# Editing a minibinder against bacterial YaeQ

The target is the bacterial protein YaeQ.

Target sequence: MALKSTVFKIKLNVAHLERNVYGDFPLAVARHPSETDSRMMLRVAAFALHAHERLEFGRGISTDDEPDLWLRDLTNSIELWVELGTPDPDRLRKASGRAKDVVLYCYGERAVGVWWRKNADALARFNNLTVYSVSDDELASLGALAASGLELQCTVSEGEMLLTSGDQFVQLTPQVLRQRIAA

Starting minibinder: QKEKKKKKYSKEKAKDIRKIRQLKKALKRFKKLKDSSGGGSEAIKKILRRLLKKLREVEEELKNQ

In silico complex, binder last:
Amino acid sequence: MALKSTVFKIKLNVAHLERNVYGDFPLAVARHPSETDSRMMLRVAAFALHAHERLEFGRGISTDDEPDLWLRDLTNSIELWVELGTPDPDRLRKASGRAKDVVLYCYGERAVGVWWRKNADALARFNNLTVYSVSDDELASLGALAASGLELQCTVSEGEMLLTSGDQFVQLTPQVLRQRIAA
Amino acid sequence: QKEKKKKKYSKEKAKDIRKIRQLKKALKRFKKLKDSSGGGSEAIKKILRRLLKKLREVEEELKNQ
């Protein structure tokens, strides 16, 4: 192993009013040297959006067989695959075939625009895929919260997330580029 | 059969009590944030209203069990 991750210890409290999930989630978040604070914090925000006692971070950035986060049931079937970035459609095709639900959080507004124009048609056949985008300003604000020993309160209501630590807060409202087709 | 049904109701009541505790914890945290920010932003006020609404809903559900 050529490079070592930095471990951020984060105490996350979640009140998710839509999913009725309430609880404390002590996190040990490994940030690879190639990962920005903003991307790491987006993984934390995605954890809060999908919070569940069995939700886990994948082993790390750029592993082909693991997502950024996943939820597996007691039979090891993948209930939820959460991806960050602008992956090739083939990666999303594989995720769509392996998991019951797939959620993508795109970021980098210019890159997302180019990526979406190129790939939206190819993604349309993945019935279990939901695609969000995160604005550059919200992503930057989210990254500014990064610290080890961080205590976060997160509340999710009506598609909006508010994260706070001390006197700081960040509002995050992922925009829907494509909603999954209802089962 | 009666014992299993009573145990199930007790577990559901405990879940609602836990939800109420967590909603109150979130309310306390965001009220503190609002106070320290000189009245708070509209985003903070909006979340407080939604948290309070949800708390009242869960309290009503518990009352009706």

Every structure and binding effect described here is inferred by computation, and none has been measured.

## R18F, Q22I and I47Q

How does the mutant R18F, Q22I, I47Q look for binding?

Prediction: Unremarkable, with binding about unchanged. On the binder's first helix, F18 gains packing against the target's Y22 and G23, while I22 trades a hydrogen bond to the target's N13 for packing. On the second helix, Q47 stays against the target's L162 and hydrogen-bonds to T155 and the E160 backbone. Gains and losses may cancel, and the starting design remains the incumbent, or best so far.

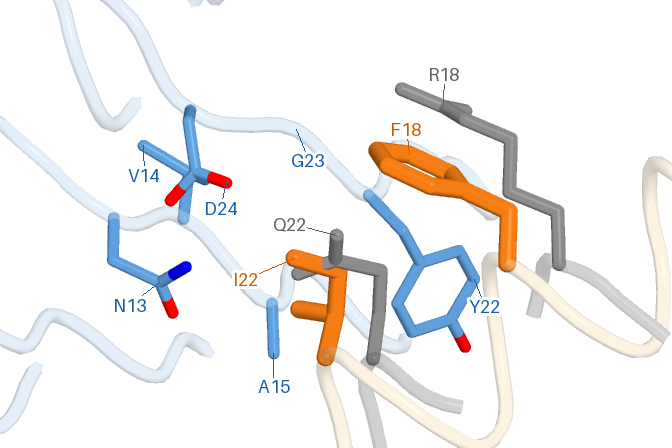
Q22I and R18F near the target's N13, Y22 and G23, with old side chains gray, new ones orange and target residues blue. Dashes in these pictures mark polar contacts in a single prediction; the description keeps to bonds found in a majority of the models.

## R29Y, A43L and R50I

Is R29Y with A43L and R50I positive, negative or null for affinity?

Prediction: Strongly negative, most likely. The mutant has no reliable placement on the target, so only its old contacts can be read. Binder R29 lies against the target's Q153 and T164, and A43 grazes L162 and Q171. Binder R50 forms salt bridges with the target's E158 and E160, which isoleucine cannot replace. That loss is a plausible cause, though not an isolated one.

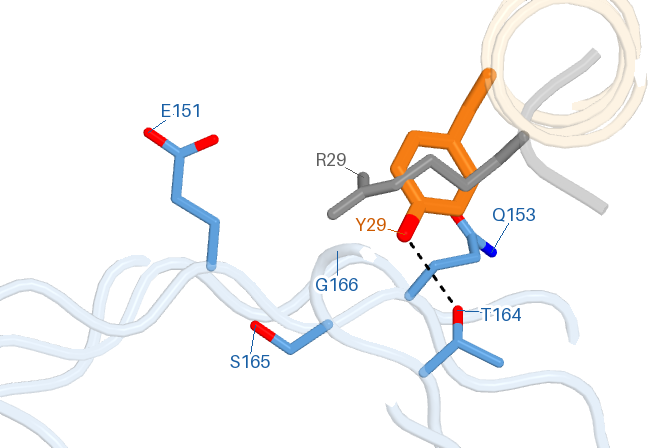
R29Y beside the target's Q153 and T164.

## Q22M, L33K and K46I

Do Q22M, L33K and K46I give tighter, looser or the same binding?

Prediction: Much looser, with no dependable bound arrangement. Methionine cannot reproduce the hydrogen bond from binder Q22 to the target's N13, nor isoleucine the salt bridge from binder K46 to the target's E160. L33K puts a charge where leucine packs against the target's D167 and F169. Any of these could contribute.

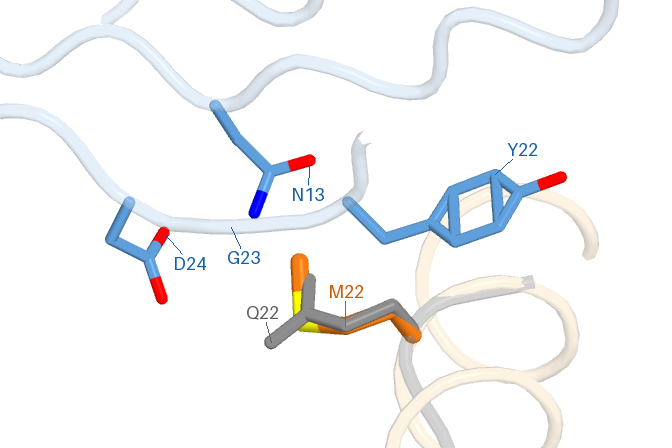
Q22M, overlaid on the earlier design's pose, near the target's N13 and Y22.

## L23Y, R29F and F30M

Is the combination L23Y, R29F and F30M favourable or unfavourable for binding?

Prediction: Very unfavourable, and the complex cannot be modelled with confidence. In the incumbent, L23 meets the target's Y22, R29 meets Q153 and T164, and F30 spreads across Q153, T155, L162 and T164. Adding rings at two positions while removing one from the third may spoil the first helix's fit against these strands.

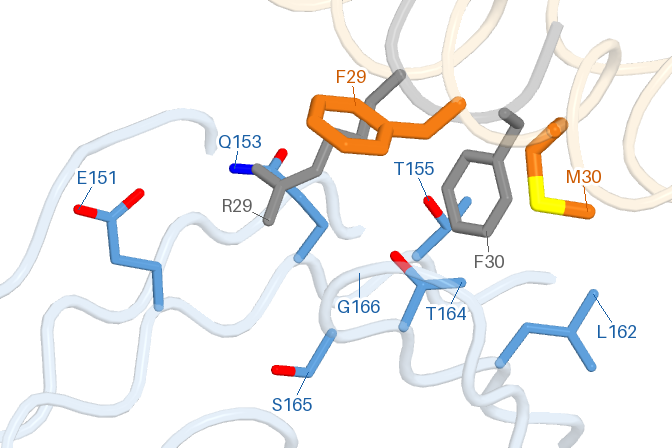
R29F and F30M by the target's Q153, T155, L162 and T164.

## K19N and L51S

Are K19N and L51S likely to strengthen binding?

Prediction: No, they probably weaken it. Binder N19 still touches the target's Y22, but serine at 51 hardly reaches the target's L17 and T155, which leucine covers. The binder shifts, its K25 loses a salt bridge to the target's D24, and its F30 leaves Q153 and T164. Losing the leucine's nonpolar bulk seems the likelier cause.

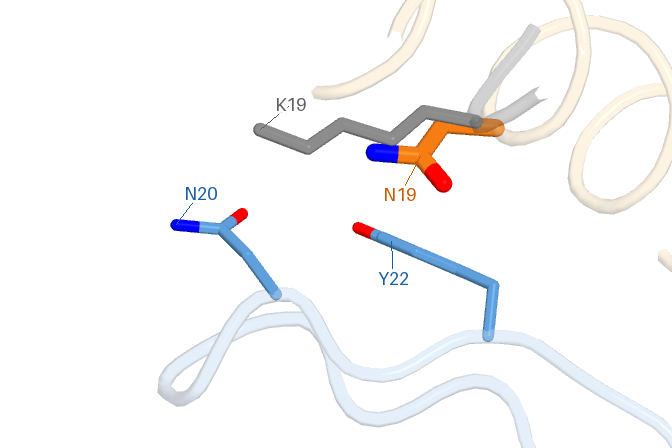
K19N next to the target's N20 and Y22.

## Q22E, S36K and S37H

Do Q22E, S36K and S37H strengthen or weaken the complex?

Prediction: They strengthen it. At the end of the binder's first helix, K36 replaces serine's hydrogen bond to the target's acidic D167 with a salt bridge and packing. In the adjoining loop, where S37 has no lasting contact, H37 hydrogen-bonds to the D167 backbone and rests against the target's F169.

Binder E22 keeps only its packing on the target's Y22, and binder L33 lets go of F169. The new hold around D167 may outweigh such losses, although no edit is tested alone. This mutant becomes the incumbent, carrying all three edits forward.

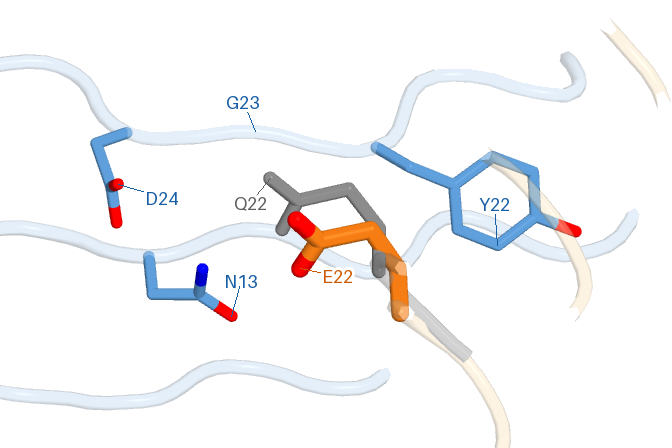
Q22E near the target's N13, Y22 and G23.

## L33E, R50F and K54R

What is the outlook for binding with L33E, R50F and K54R?

Prediction: Very poor; binding deteriorates and no trustworthy pose emerges. L33E places a negative charge beside the target's D167, and R50F removes the positive charge that pairs with its E158 and E160. Both look ill suited to an acidic surface. K54R keeps its charge but alters a side chain that hydrogen-bonds to the target's N20 and L17 backbone.

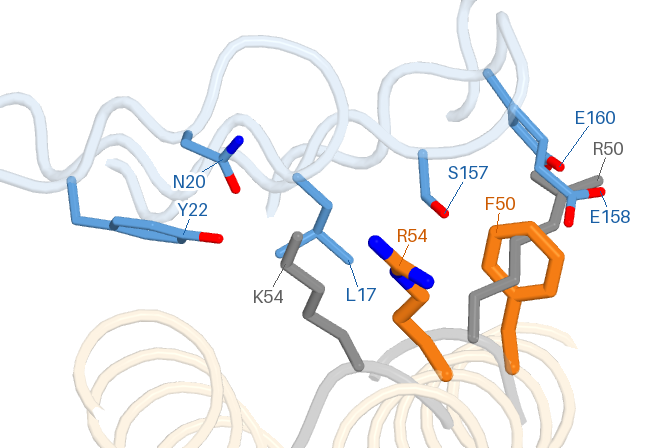
R50F and K54R with the target's L17, N20, E158 and E160.

## K19S, L33N and I47Q

How do K19S, L33N and I47Q rate for affinity: positive, negative or null?

Prediction: Most likely negative, by a wide margin. Binder S19 keeps the target's Y22 but loses N20, and Q47 keeps L162 but loses T155. Binder N33 only brushes the target's T164 and G166, where leucine packs against T164 and D167. Since I47Q also appears in the neutral first mutant, suspicion falls more on the other edits.

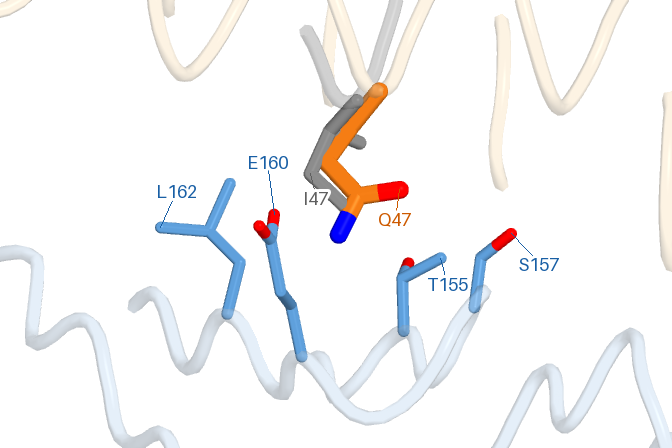
I47Q facing the target's T155 and L162.

## L23N and R29W

What is the verdict on L23N with R29W: tighter, looser or the same?

Prediction: Far looser. Binder N23 all but loses the target's Y22, whose ring presumably suits a nonpolar partner. Binder W29 packs on the target's Q153 just as arginine does, so its contacts reveal little. Still, tyrosine, phenylalanine and tryptophan at 29 all occur in much weaker mutants, always alongside other edits.

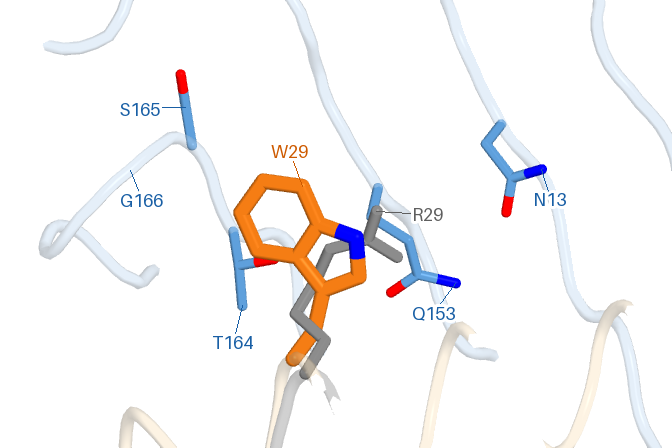
R29W beside the target's Q153 and T164.

## K19L and I47V

Are K19L and I47V favourable or unfavourable for binding?

Prediction: Unfavourable. Binder L19 retains the target's Y22 but not N20. The smaller V47 still meets the target's T155 and L162, though binder L51 slips off T155. New hydrogen bonds from binder R29 to the target's N13 and from R50 to S157 do not appear to make up for the thinner packing.

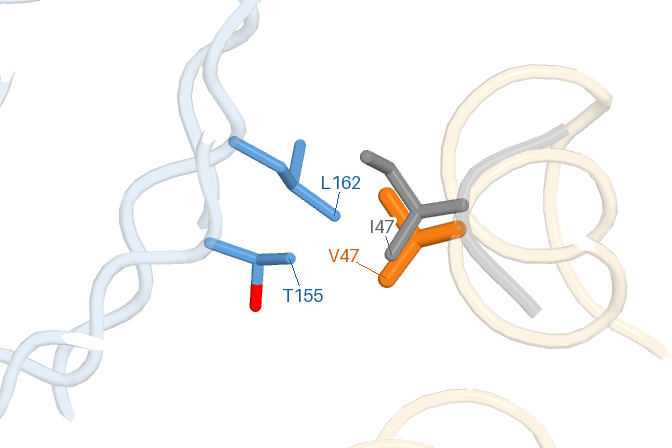
V47, from the edit I47V, against the target's T155 and L162.

## R18H and I47F

Is R18H with I47F likely to strengthen binding?

Prediction: Yes, likely. Binder H18 keeps the hydrogen bond that R18 makes in the incumbent to the backbone of the target's Y22. Binder F47 keeps the target's T155 and L162 and extends to E160 and M161. Nearby, binder K46 gains a hydrogen bond to the target's Q171, while F30 comes off T155.

A broad ring covering more of this strand surface is the natural explanation, though I47F is not tested by itself. Both edits carry forward in the new incumbent.

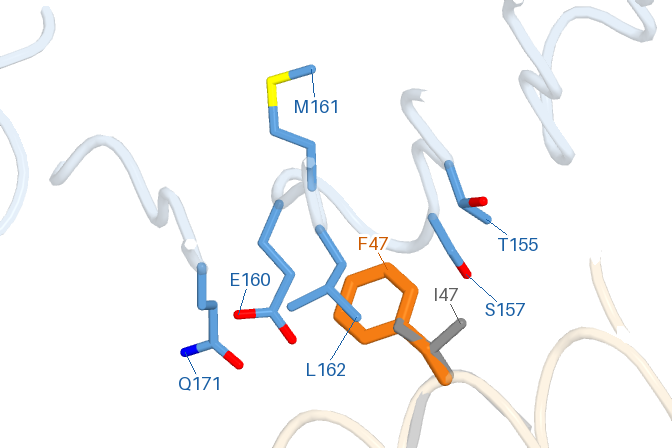
I47F among the target's T155, E160, M161 and L162.

## K19M and A43I

Does K19M with A43I strengthen or weaken the complex?

Prediction: It does neither. Binder M19 packs against the target's N20 and Y22 as lysine does, suggesting that a long chain matters more here than charge. Binder I43 adds the target's L162 and F169 to alanine's contact with Q171, but binder K46 loses its hydrogen bond to Q171. The extra packing brings no clear gain, and the incumbent stays.

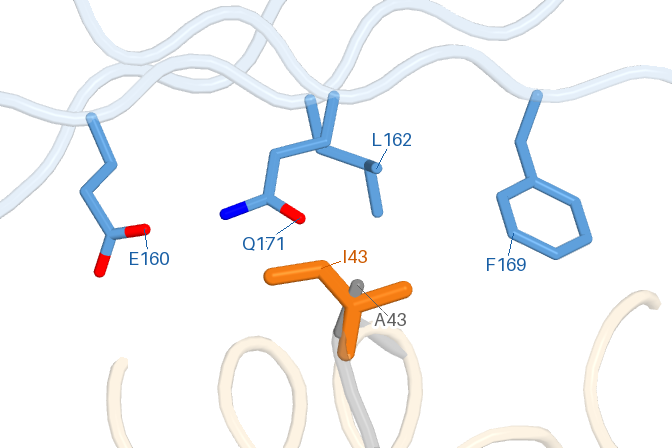
A43I near the target's L162, F169 and Q171.

## H18L and K36W

How does binding look with H18L and K36W?

Prediction: Essentially unchanged. Binder L18 gives up the hydrogen bond to the target's Y22 backbone and finds no stable substitute. Binder W36 packs against the target's D167 without a salt bridge. Neither polar link seems essential, which cautions against crediting the earlier gain to the charge of K36 alone.

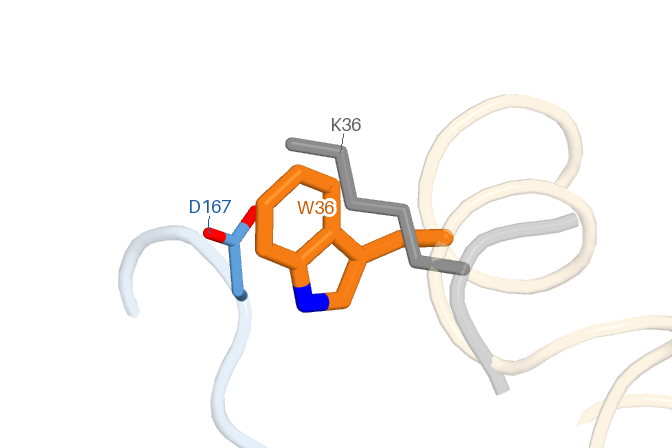
K36W beside the target's D167.

## K25R, K46T and F47Y

Are K25R, K46T and F47Y together positive, negative or null for affinity?

Prediction: Null, most likely. Binder R25 forms a salt bridge with the target's D24, where lysine only skims N13. Binder T46 loses lysine's links to the target's E160 and Q171. Binder Y47 preserves the ring's packing and adds hydrogen bonds to the target's E160 and M161 backbone. These changes may offset one another, and the incumbent is kept.

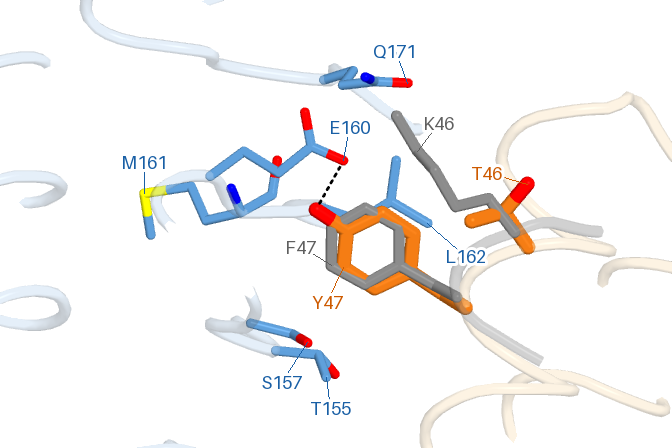
F47Y and K46T with the target's E160, M161, L162 and Q171.

## L23F and I44M

Is binding tighter, looser or the same with L23F and I44M?

Prediction: Much looser, with no convincing position for the binder. Its L23 normally packs against the target's Y22, and its I44 against F169. Both replacements remain hydrophobic, so shape may be the problem, but without a reliable complex the cause stays open.

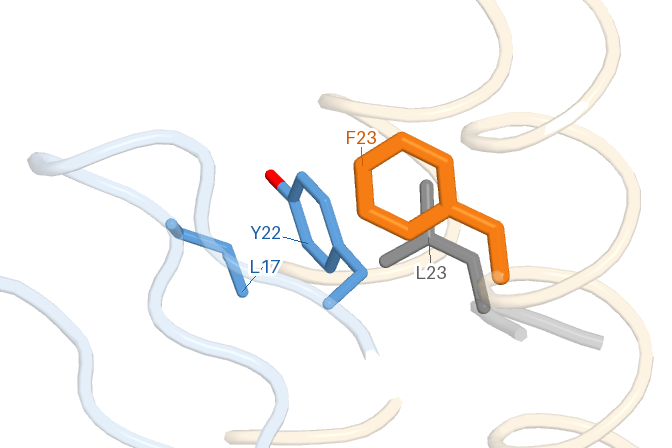
L23F near the target's L17 and Y22.

## E22R and L23M

Is the pair E22R and L23M favourable or unfavourable for binding?

Prediction: Unfavourable. In the incumbent, E22 hydrogen-bonds to the target's N13; R22 forms a salt bridge with D24 instead. Both new side chains still pack on the target's Y22. Farther away, binder R29 loses a hydrogen bond to the target's T164, F30 leaves T164 for T155, and L51 leaves T155. The edits may disturb how the helices sit.

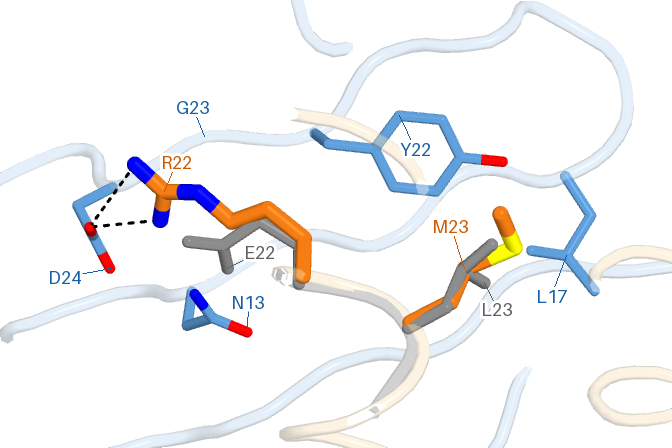
E22R and L23M by the target's N13, Y22 and D24.

## A26S and I44N

Should A26S and I44N be expected to strengthen binding?

Prediction: No, they probably weaken it greatly. Binder S26 gains a hydrogen bond to the target's Q153, which alanine scarcely touches. But binder N44 makes only glancing contact with the target's L162 and F169, where isoleucine packs on the F169 ring. Binder F30 also loses the target's T164, and K46 loses Q171. The polar bond apparently cannot repay the lost packing.

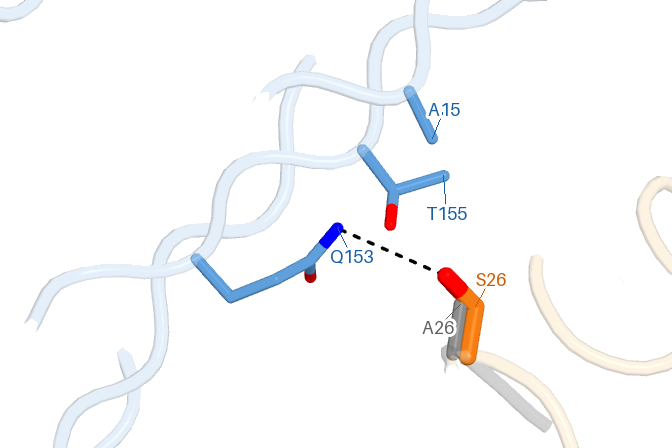
A26S next to the target's Q153 and T155.

## L23I and K46Y

Do L23I and K46Y make the complex stronger or weaker?

Prediction: Neither. Binder I23 packs against the target's Y22 much as leucine does. Binder Y46 exchanges lysine's links to the target's E160 and Q171 for a hydrogen bond to E158. Binder R50 also loses its E160 salt bridge but gains one with the target's E18. This acidic patch seems to accept alternative pairings, and the incumbent stands.

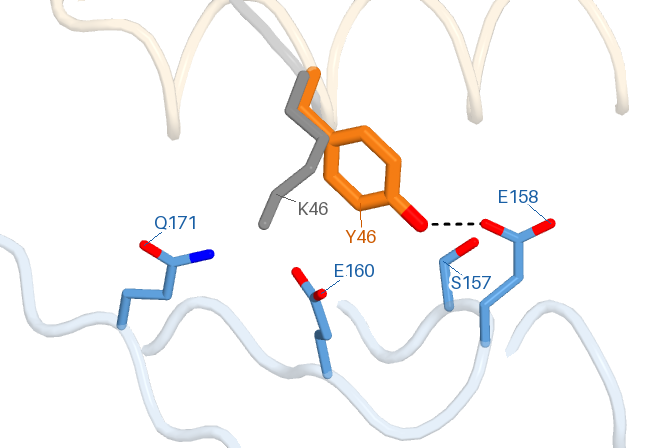
K46Y near the target's E158, E160 and Q171.

## The final design

The best design overall carries R18H, Q22E, S36K, S37H and I47F. It is predicted to bind far better than the start, with a confidently modelled interface.

Final sequence: QKEKKKKKYSKEKAKDIHKIRELKKALKRFKKLKDKHGGGSEAIKKFLRRLLKKLREVEEELKNQ

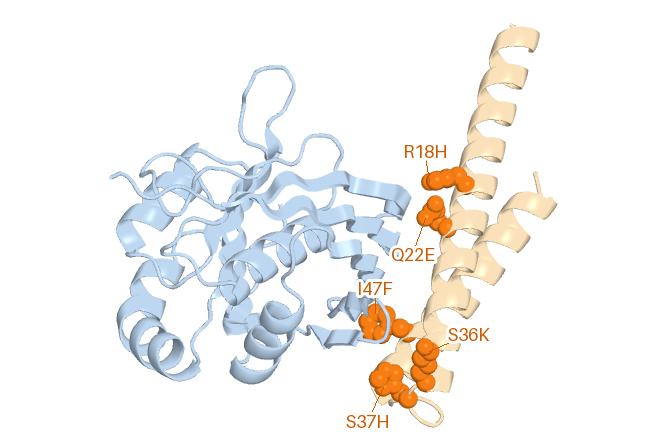
The final complex, with the target pale blue, the binder pale orange and side chains that differ from the start as orange spheres.

## What does YaeQ want from a binder?

The predictions favor nonpolar cover for the target's exposed strands, though every mutant combines edits and single-position preferences are inferences. Binder position 47 suits phenylalanine or tyrosine over the target's T155 and L162, flanked by F30 and L51. Binder L33 belongs against the target's T164 and D167, I44 against F169, and leucine or isoleucine at 23 against Y22.

Around this core, the predictions favor binder R50 by the target's E158 and E160, R29 by Q153 and T164, and H37 by D167 and F169. Binder K54 is retained by the target's L17 and N20, and position 19 suits a long lysine or methionine. Binder positions 18, 25, 36, 43 and 46 allow more freedom.

They argue against polar or charged replacements at binder positions 33, 44 and 51, aromatic rings at 23 and 29, and hydrophobic substitutes for R50. Even conservative edits such as L23M and I44M appear in mutants predicted to bind worse, so shape deserves as much care as chemistry.